# Reading a nanobody interface on a nicotinamidase-related amidase

The target is a nicotinamidase-related amidase from Actinomycetes, and the binder is a nanobody, numbered sequentially along the chain. Every structure and outcome here is computed rather than measured; the effects on binding are plausible, but they remain predictions.

Target sequence: MTHTDRVGTTTLLEIDWQNWIADIGHDRSAADRAREVRHAARVRGWPVVCTRYLSRDPADQPRFDPDSPAASFLTGLGPEPGDPVVTKHDRDIFDVPETASVLARLGTDRLVLTGVMTDHGVALAARAAAARGLAVTVVADACAATSAGAHDDTLAGLRAAGAQVLGTAELVSR

Starting nanobody: QVQLQESGGGLVQAGGSLRLSCAASGSISEINDMGWYRQAPGKQREFVAISGRTSILYAGSVKGRFTISRDNAKNTVYLQMNSLEPEDTAVYYCNVLAYPDNYWGQGTQVTVSA

Modelled complex:
């Protein structure tokens, strides 16, 4: 049973909620907010897509070895059965052709972003999604960057570029 | 930029100990990890130990014998190497991660004779 008007599908895209990356973020409580956003997404029937960053740089071993605990998803932020997972080796998930295919198959009109890092993978995904005509929402307190300053500056830039930037509480109350 | 200087390498008999140190200087943003890698002749560079914000990681081959530590006030990382074996012979490289950038030292030779 779908609505007959042009109400699009909202997809939650969770960027790189992996143990090591989350640990170096400026706000370690952002993962708790991301879990709240995921719960709300499940209740609303929004598809959830997880990304995984696996650097190919030898200097990043063992942090990004697929068998390393450092590269594993945080509890409660990994894929459940049926959740798409897109693996990237560079920062921008939209450089991976599978990303566009997954979102198209899901009928995605709006992308809601949580993840790490705000100023790297999240920002790149937000900008790339907007360039492709998707509406973009970034959940500010469910993202973390290398510093609070980088976080705030990046979000201000994304807002100025047309992304919706809001908190978990606001998102969940809609 | 960031300059890294290793010291403490040398020649030691099997069963001996060495302590490596690496001081980071220059324009350093927030350092996330400091660590050690090594490269034996004809081999690829391999991970030895990393000291991160909340955790310390060791390669399986050195666990129990090597201890990493750091002095954040001096931006210096140390590697205490005990019970050295000939297979520990390598050039040891200091690594500093200030995400997303990795910085490397010039290396210090460790040679363990039988």
């Amino acid at each position: 049973m779908t609505h007959t008007d042009r109400v699009g599908t909202t997809t939650l895209l969770e960027i790189d909620w992996q143990n090591w990356i989350a640990d170096i973020g400026h706000d370690r409580s952002a993962a708790d907010r991301a879990r709240e956003v995921r719960h709300a997404a499940r209740v609303r029937g929004w598809p959830v897509v997880c990304t995984r960053y696996l650097s190919r740089d030898p200097a990043d071993q063992p942090r990004f070895d697929p068998d390393s605990p450092a590269a594993s998803f945080l509890t409660g932020l990994g894929p459940e059965p049926g959740d798409p997972v897109v693996t990237k080796h560079d920062r921008d998930i939209f450089d991976v052709p599978e990303t566009a295919s997954v979102l198209a198959r899901l009928g995605t009109d709006r992308l809601v972003l949580t993840g790490v890092m705000t100023d790297h993978g999240v920002a790149l995904a937000a900008r790339a999604a907007a360039a492709r005509g998707l509406a973009v929402t970034v959940v500010a307190d469910a993202c973390a960057a290398t510093s609070a300053g980088a976080h705030d500056d990046t979000l201000a830039g994304l807002r100025a570029a047309g992304a919706q930037v809001l908190g978990t509480a606001e998102l969940v109350s809609r | 930029q960031v300059q890294l200087q290793e010291s403490g390498g040398g020649l030691v008999q099997a069963g001996g100990s060495l302590r490596l140190s690496c001081a980071a200087s220059g324009s350093i943003s927030e350092i996330n990890d400091m660590g050690w890698y090594r490269q034996a002749p004809g081999k690829q560079r391999e991970f030895v130990a990393i000291s991160g914000r909340t955790s310390i990681l060791y390669a399986g081959s050195v666990k129990g014998r090597f201890t990493i530590s750091r002095d954040n006030a001096k931006n210096t990382v140390y590697l205490q190497m005990n019970s050295l074996e000939p297979e520990d012979t390598a050039v040891y490289y200091c690594n500093v991660l200030a995400y997303p950038d990795n910085y490397w030292g010039q290396g210090t030779q460790v040679t363990v004779s039988a």

## How the starting nanobody sits

The modelled interface centres on a target helix carrying W20, D23, I24 and R28, with loops on either side. From the binder, CDR2 lies along D23 and R28, where R53 and T54 both form hydrogen bonds. CDR3 places Y99 among the target's W20, I24, M117, H120 and T146. In CDR1, D33 forms a salt bridge with the target's R63. Framework residues Y37, F47 and W104 cover the target stretch from A59 to P62.

Each mutant below is built on the running best, meaning the best design up to that point, and is compared with it.

## CDR2 beside D23 and R28

The first mutation is R53→P, in CDR2. It is expected to help, and the mutant becomes the running best. In the starting design, the R53 side chain hydrogen-bonds to the backbone of the target's D23, but its positive charge also sits close to the target's R28. P53 gives up that bond and packs against D23 and I24 instead, while the backbone of neighbouring T54 gains a hydrogen bond to D23. A likely reason for the gain is that two positive charges no longer crowd each other.

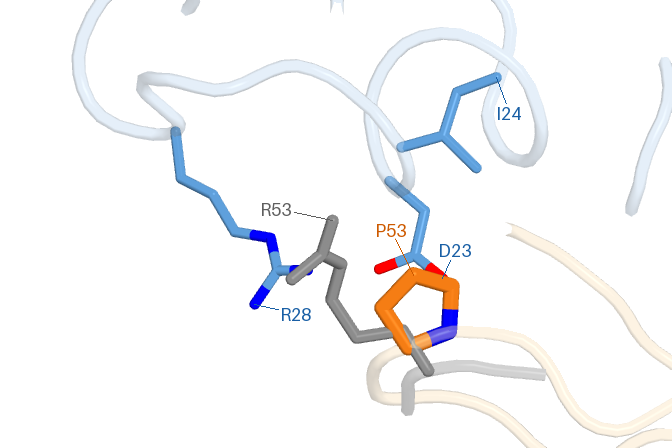
R53→P in close-up, with the old side chain in gray, the new one in orange and target residues D23, I24 and R28 in blue. The close-ups each come from a single predicted structure, whose polar contacts are dashed; the discussion ignores those that don't recur across predictions.

The next mutant combines T54→P in CDR2 with L97→M in CDR3. The pair is predicted to be very harmful, and the running best stays in place. Before the change, T54 hydrogen-bonds to the target's D23 through both backbone and side chain, and L97 packs on the target's W20. Afterwards the model settles on no reliable placement, so there are no new contacts to interpret. Proline has no hydroxyl, so the side-chain bond to D23 cannot survive, which may contribute. This mutant alone cannot say which mutation does the damage.

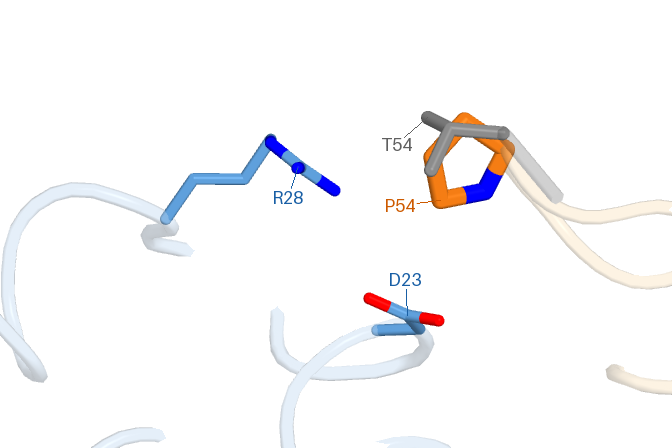
T54→P in close-up, with target residues D23 and R28.

S55→L and L57→F come next, both in CDR2. Predicted affinity rises sharply, and this mutant is the new running best. S55 had a side-chain hydrogen bond to the target's D23; L55 packs on N19 and D23 and bonds to D23 through its backbone. L57 had no steady contact in the running best, whereas F57 packs on the target's P69 and A70. The gain probably reflects the extra nonpolar surface brought to the target, though the two mutations cannot be ranked against each other.

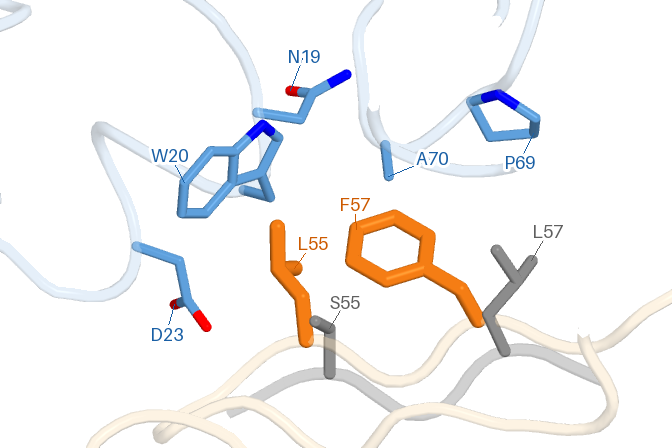
S55→L and L57→F in close-up, with target residues N19, W20, D23, P69 and A70.

## CDR2 and the CDR3 aromatic

Now P53→E in CDR2 is paired with Y99→Q in CDR3. The modelled interface deteriorates badly, so the running best is kept. E53 still packs on the target's D23 and I24, and adds a backbone hydrogen bond to D23. At position 99, the tyrosine's packing against I24, M117, H120 and T146 gives way to faint contacts from glutamine. Glutamine is smaller and more polar than tyrosine, which probably suits this largely nonpolar site less well, but E53 also puts a negative charge near D23, and the two effects are not separated.

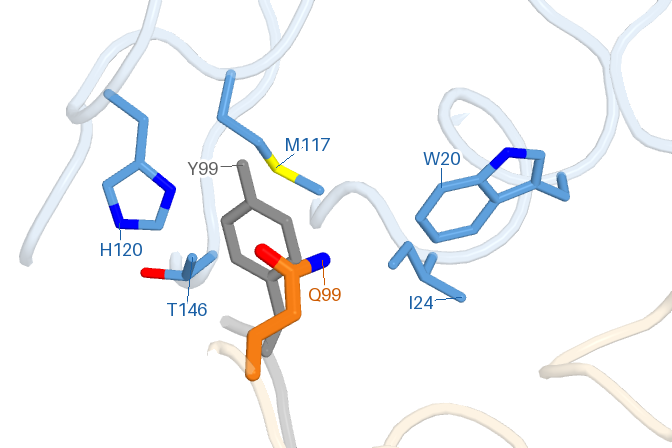
Y99→Q in close-up, with target residues W20, I24, M117, H120 and T146.

A related mutant joins P53→R to Y99→N. This combination, too, is expected to reduce affinity severely, and it is not carried forward. R53 gains a backbone hydrogen bond to the target's D23 but loses the packing on I24. N99 makes only weak contact with M117, H120 and T146, and none with I24. Asparagine's short, polar side chain is a plausible contributor, with the share due to R53 unknown.

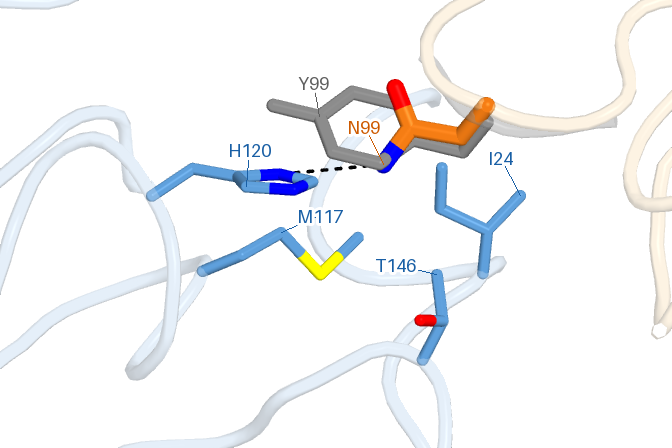
Y99→N in close-up, with target residues I24, M117, H120 and T146.

## CDR1 and its neighbours

I31→N in CDR1 is tried together with L97→M in CDR3. The pair is predicted to be helpful, and it enters the running best. I31 had no steady contact with the target; N31 packs on I24, while the next residue, N32, loses its own packing there. L97 packed on the target's W20, and M97 covers both W20 and R63. Methionine's long, flexible side chain may explain the wider reach, although the benefit belongs to the pair as tested.

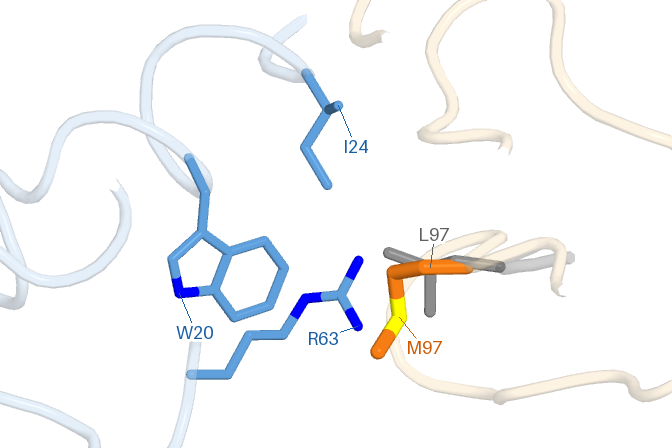
L97→M in close-up, with target residues W20, I24 and R63.

N32→D in CDR1 then joins L55→Q in CDR2. Predicted affinity falls, and the running best does not change. Residue 32 only grazes the target's I24 before and after, but neighbouring N31 loses its packing on I24. Q55 keeps the backbone hydrogen bond to D23 and the packing on D23, yet no longer packs on N19. Swapping a nonpolar side chain for a polar one may account for part of the loss.

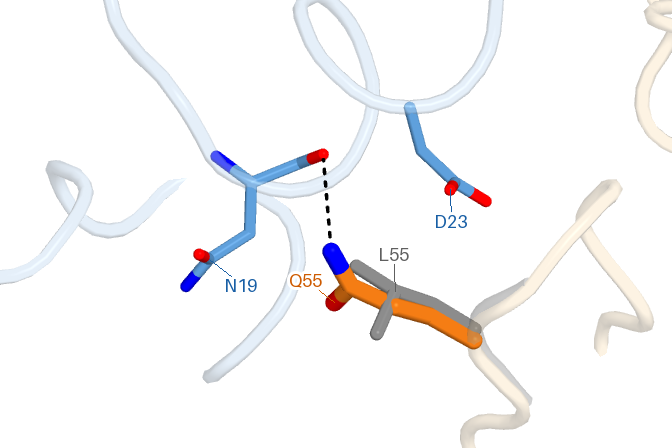
L55→Q in close-up, with target residues N19 and D23.

## CDR3 position 100 and CDR2 position 55

P100→Q, in CDR3, is tested alone. It is expected to hurt, so P100 stays. The proline packs on the target's H120; the glutamine turns to R91, packing on it and forming a hydrogen bond. Meanwhile the neighbouring Y99 loses its packing on W20 and T146. The new polar bond apparently does not repay that lost packing.

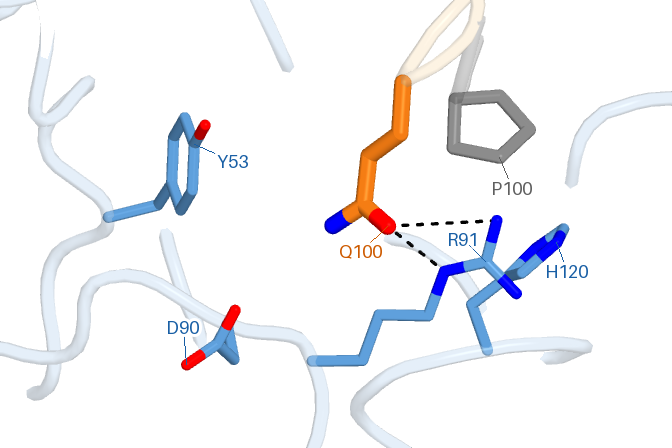
P100→Q in close-up, with target residues R91 and H120 among those drawn.

L55→W is another single mutation, back in CDR2. It is predicted to be very harmful, and the running best stands. The whole binder shifts in the model. W55 packs on the target's P69 and A70, giving up N19, D23 and the backbone hydrogen bond to D23. F47 and F57 gain contact with Q61, but D33 loses its salt bridge with R63, and N31 and P53 both lose I24. Tryptophan is much bulkier than leucine, and may be too large for the original placement.

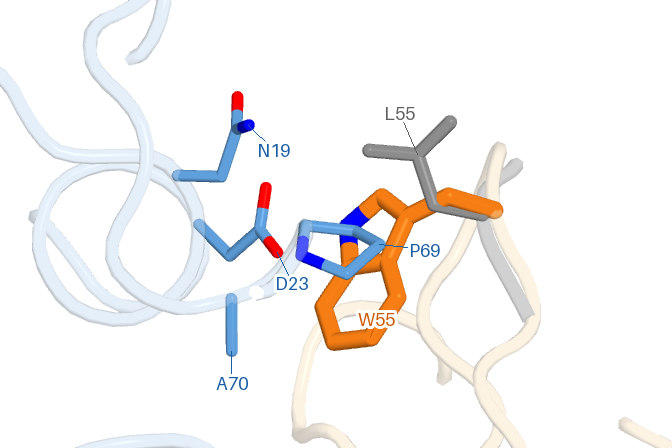
L55→W in close-up, with target residues N19, D23, P69 and A70.

L55→Y follows, this time with P100→V in CDR3. The modelled interface again deteriorates badly, and neither mutation is kept. Y55 retains N19 but otherwise turns to the target's P69 and A70, losing its backbone bond to D23. V100 touches R91 and H120 only lightly. The binder shifts here as well, and the D33 salt bridge with R63 disappears. The bulk of tyrosine is a reasonable suspect, though V100 may share the blame.

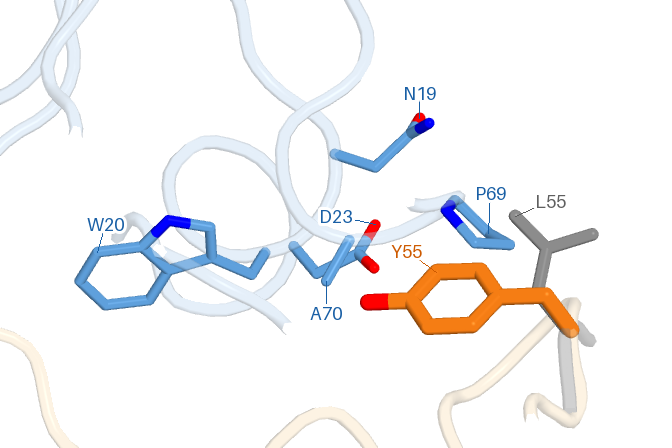
L55→Y in close-up, with target residues N19, W20, D23, P69 and A70.

## CDR2 revisited, then position 99 alone

P53→R returns, now beside F57→M, both in CDR2. The mutant is expected to reduce affinity severely, and the running best remains. R53 forms several hydrogen bonds: its backbone to D23, and its side chain to the backbone of D23 and G25. It also brings its charge back towards the target's R28. M57 packs on P62 and P69 but loses A70. Renewed repulsion with R28 could outweigh the added bonds, but the change at 57 prevents a clean verdict.

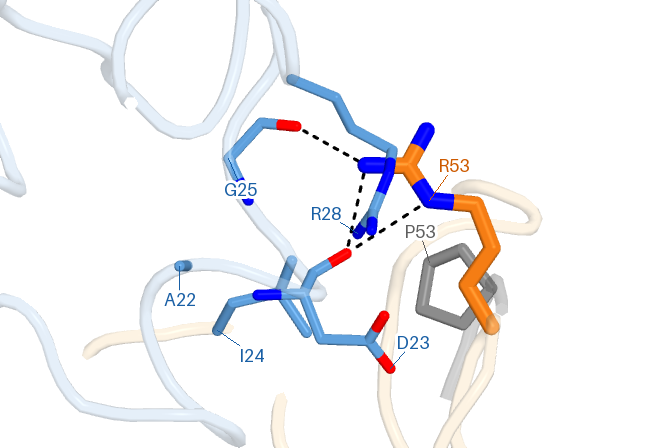
P53→R in close-up, with target residues A22, D23, I24, G25 and R28.

Y99→I tests the CDR3 position by itself. It is predicted to be harmless, with affinity about the same, and the running best keeps its tyrosine. Both side chains pack on the target's W20, I24, M117, H120 and T146. Isoleucine lacks the ring but is nonpolar and apparently large enough to hold the same contacts.

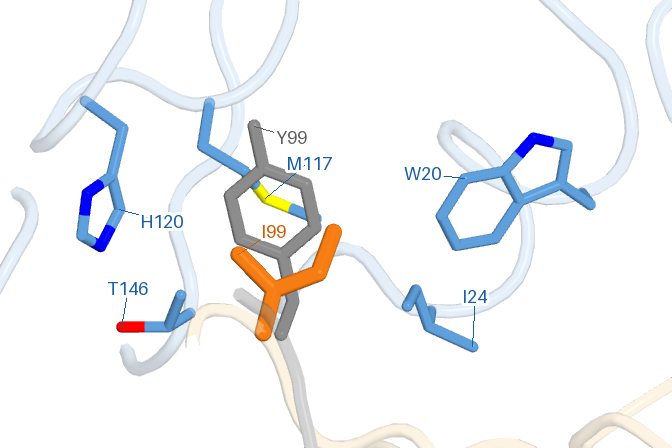
Y99→I in close-up, with target residues W20, I24, M117, H120 and T146.

## Charges near R63 and D23

D33→R in CDR1 is combined with N102→D in CDR3. Predicted affinity falls, and the running best is unchanged. D33 had a salt bridge with the target's R63, despite sitting near the like-charged D23. R33 packs on R63 but places positive charge beside positive charge. D102 supplies a replacement salt bridge to R63, while M97 loses its packing there. The replacement apparently does not make up for the rearrangement, and the two mutations' shares remain unknown.

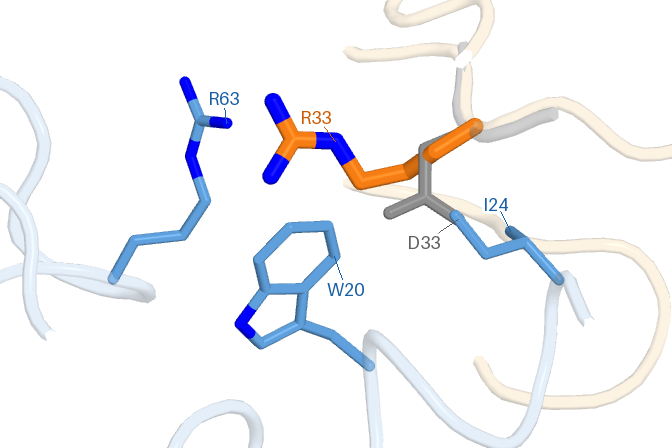
D33→R in close-up, with target residues W20, I24 and R63.

L55→E changes one CDR2 residue. It is expected to hurt, and L55 is retained. E55 keeps the backbone hydrogen bond to the target's D23 and still packs on D23, but the contact with N19 goes. A negative charge beside D23, in place of a nonpolar side chain, is probably unwelcome.

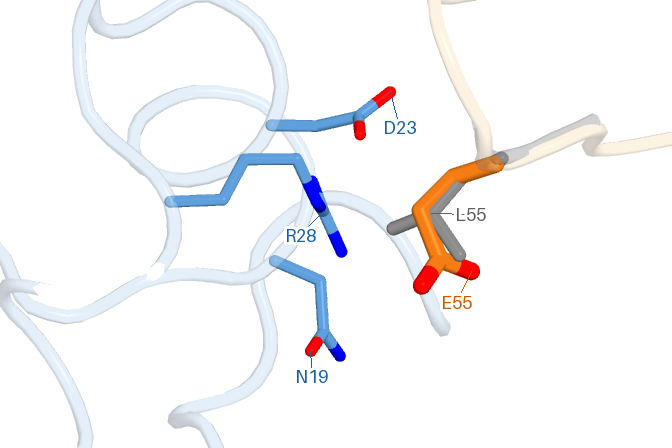
L55→E in close-up, with target residues N19, D23 and R28.

## CDR1 and CDR3 over I24

N32→D appears once more, now with Y99→V in CDR3. The pair is predicted to be very harmful, so the running best holds. D32 has no steady contact, and N31 again loses its packing on the target's I24. V99 still packs on W20 and I24 but no longer on M117, H120 or T146. Valine is smaller than tyrosine, which fits the shrunken contact, but D32 may also contribute.

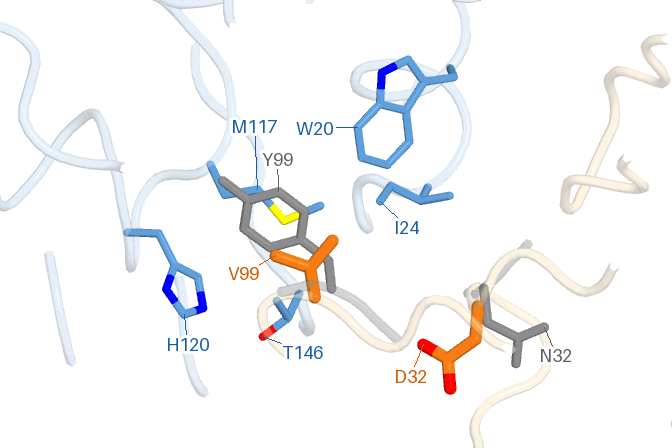
N32→D and Y99→V in close-up, with target residues W20, I24, M117, H120 and T146.

## The final design

The overall best is the running best that carries I31→N, R53→P, S55→L, L57→F and L97→M. Its predicted affinity is far higher than that of the starting design, and its modelled placement is confident.

Final nanobody: QVQLQESGGGLVQAGGSLRLSCAASGSISENNDMGWYRQAPGKQREFVAISGPTLIFYAGSVKGRFTISRDNAKNTVYLQMNSLEPEDTAVYYCNVMAYPDNYWGQGTQVTVSA

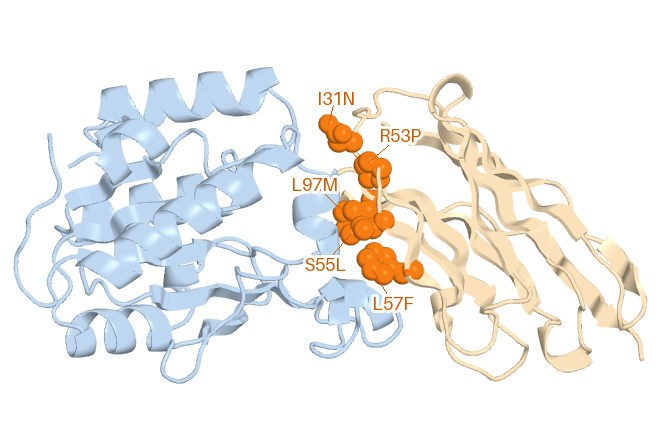
The whole final complex, with the target in pale blue, the binder in pale orange and the side chains that differ from the start as orange spheres.

## What this target wants from a binder

The predictions favor a CDR2 that fits closely around the target's D23. Position 55 gives the clearest lesson: leucine is preferred, while tryptophan and glutamate each hurt when tested alone. Glutamine and tyrosine also sit in weaker mutants, but with other mutations. A medium-sized nonpolar side chain is therefore the safest choice.

At position 53, proline beats arginine in a direct test. Arginine and glutamate both fare badly later, though always with a partner mutation. T54 deserves caution: its bonds to D23 look valuable, and L97→M, its partner in the failed placement, later appears in an improved design. At position 57, phenylalanine reaching P69 and A70 is favored, although it was never tested alone.

In CDR3, position 99 needs a side chain that is large and nonpolar enough to cover W20, I24, M117, H120 and T146. Tyrosine and isoleucine are predicted to serve equally well; glutamine, asparagine and valine appear only in much weaker pairs. Proline is the better choice at 100, and methionine at 97 is promising beside W20 and R63.

In CDR1, the predictions favor keeping D33 opposite R63 and N31 against I24, with less certainty because both were tested in pairs. The main things to avoid are positive charge near R28 or R63, negative charge near D23 without a compensating contact, and excess bulk at position 55. An added hydrogen bond is a poor trade if it costs the packing around it.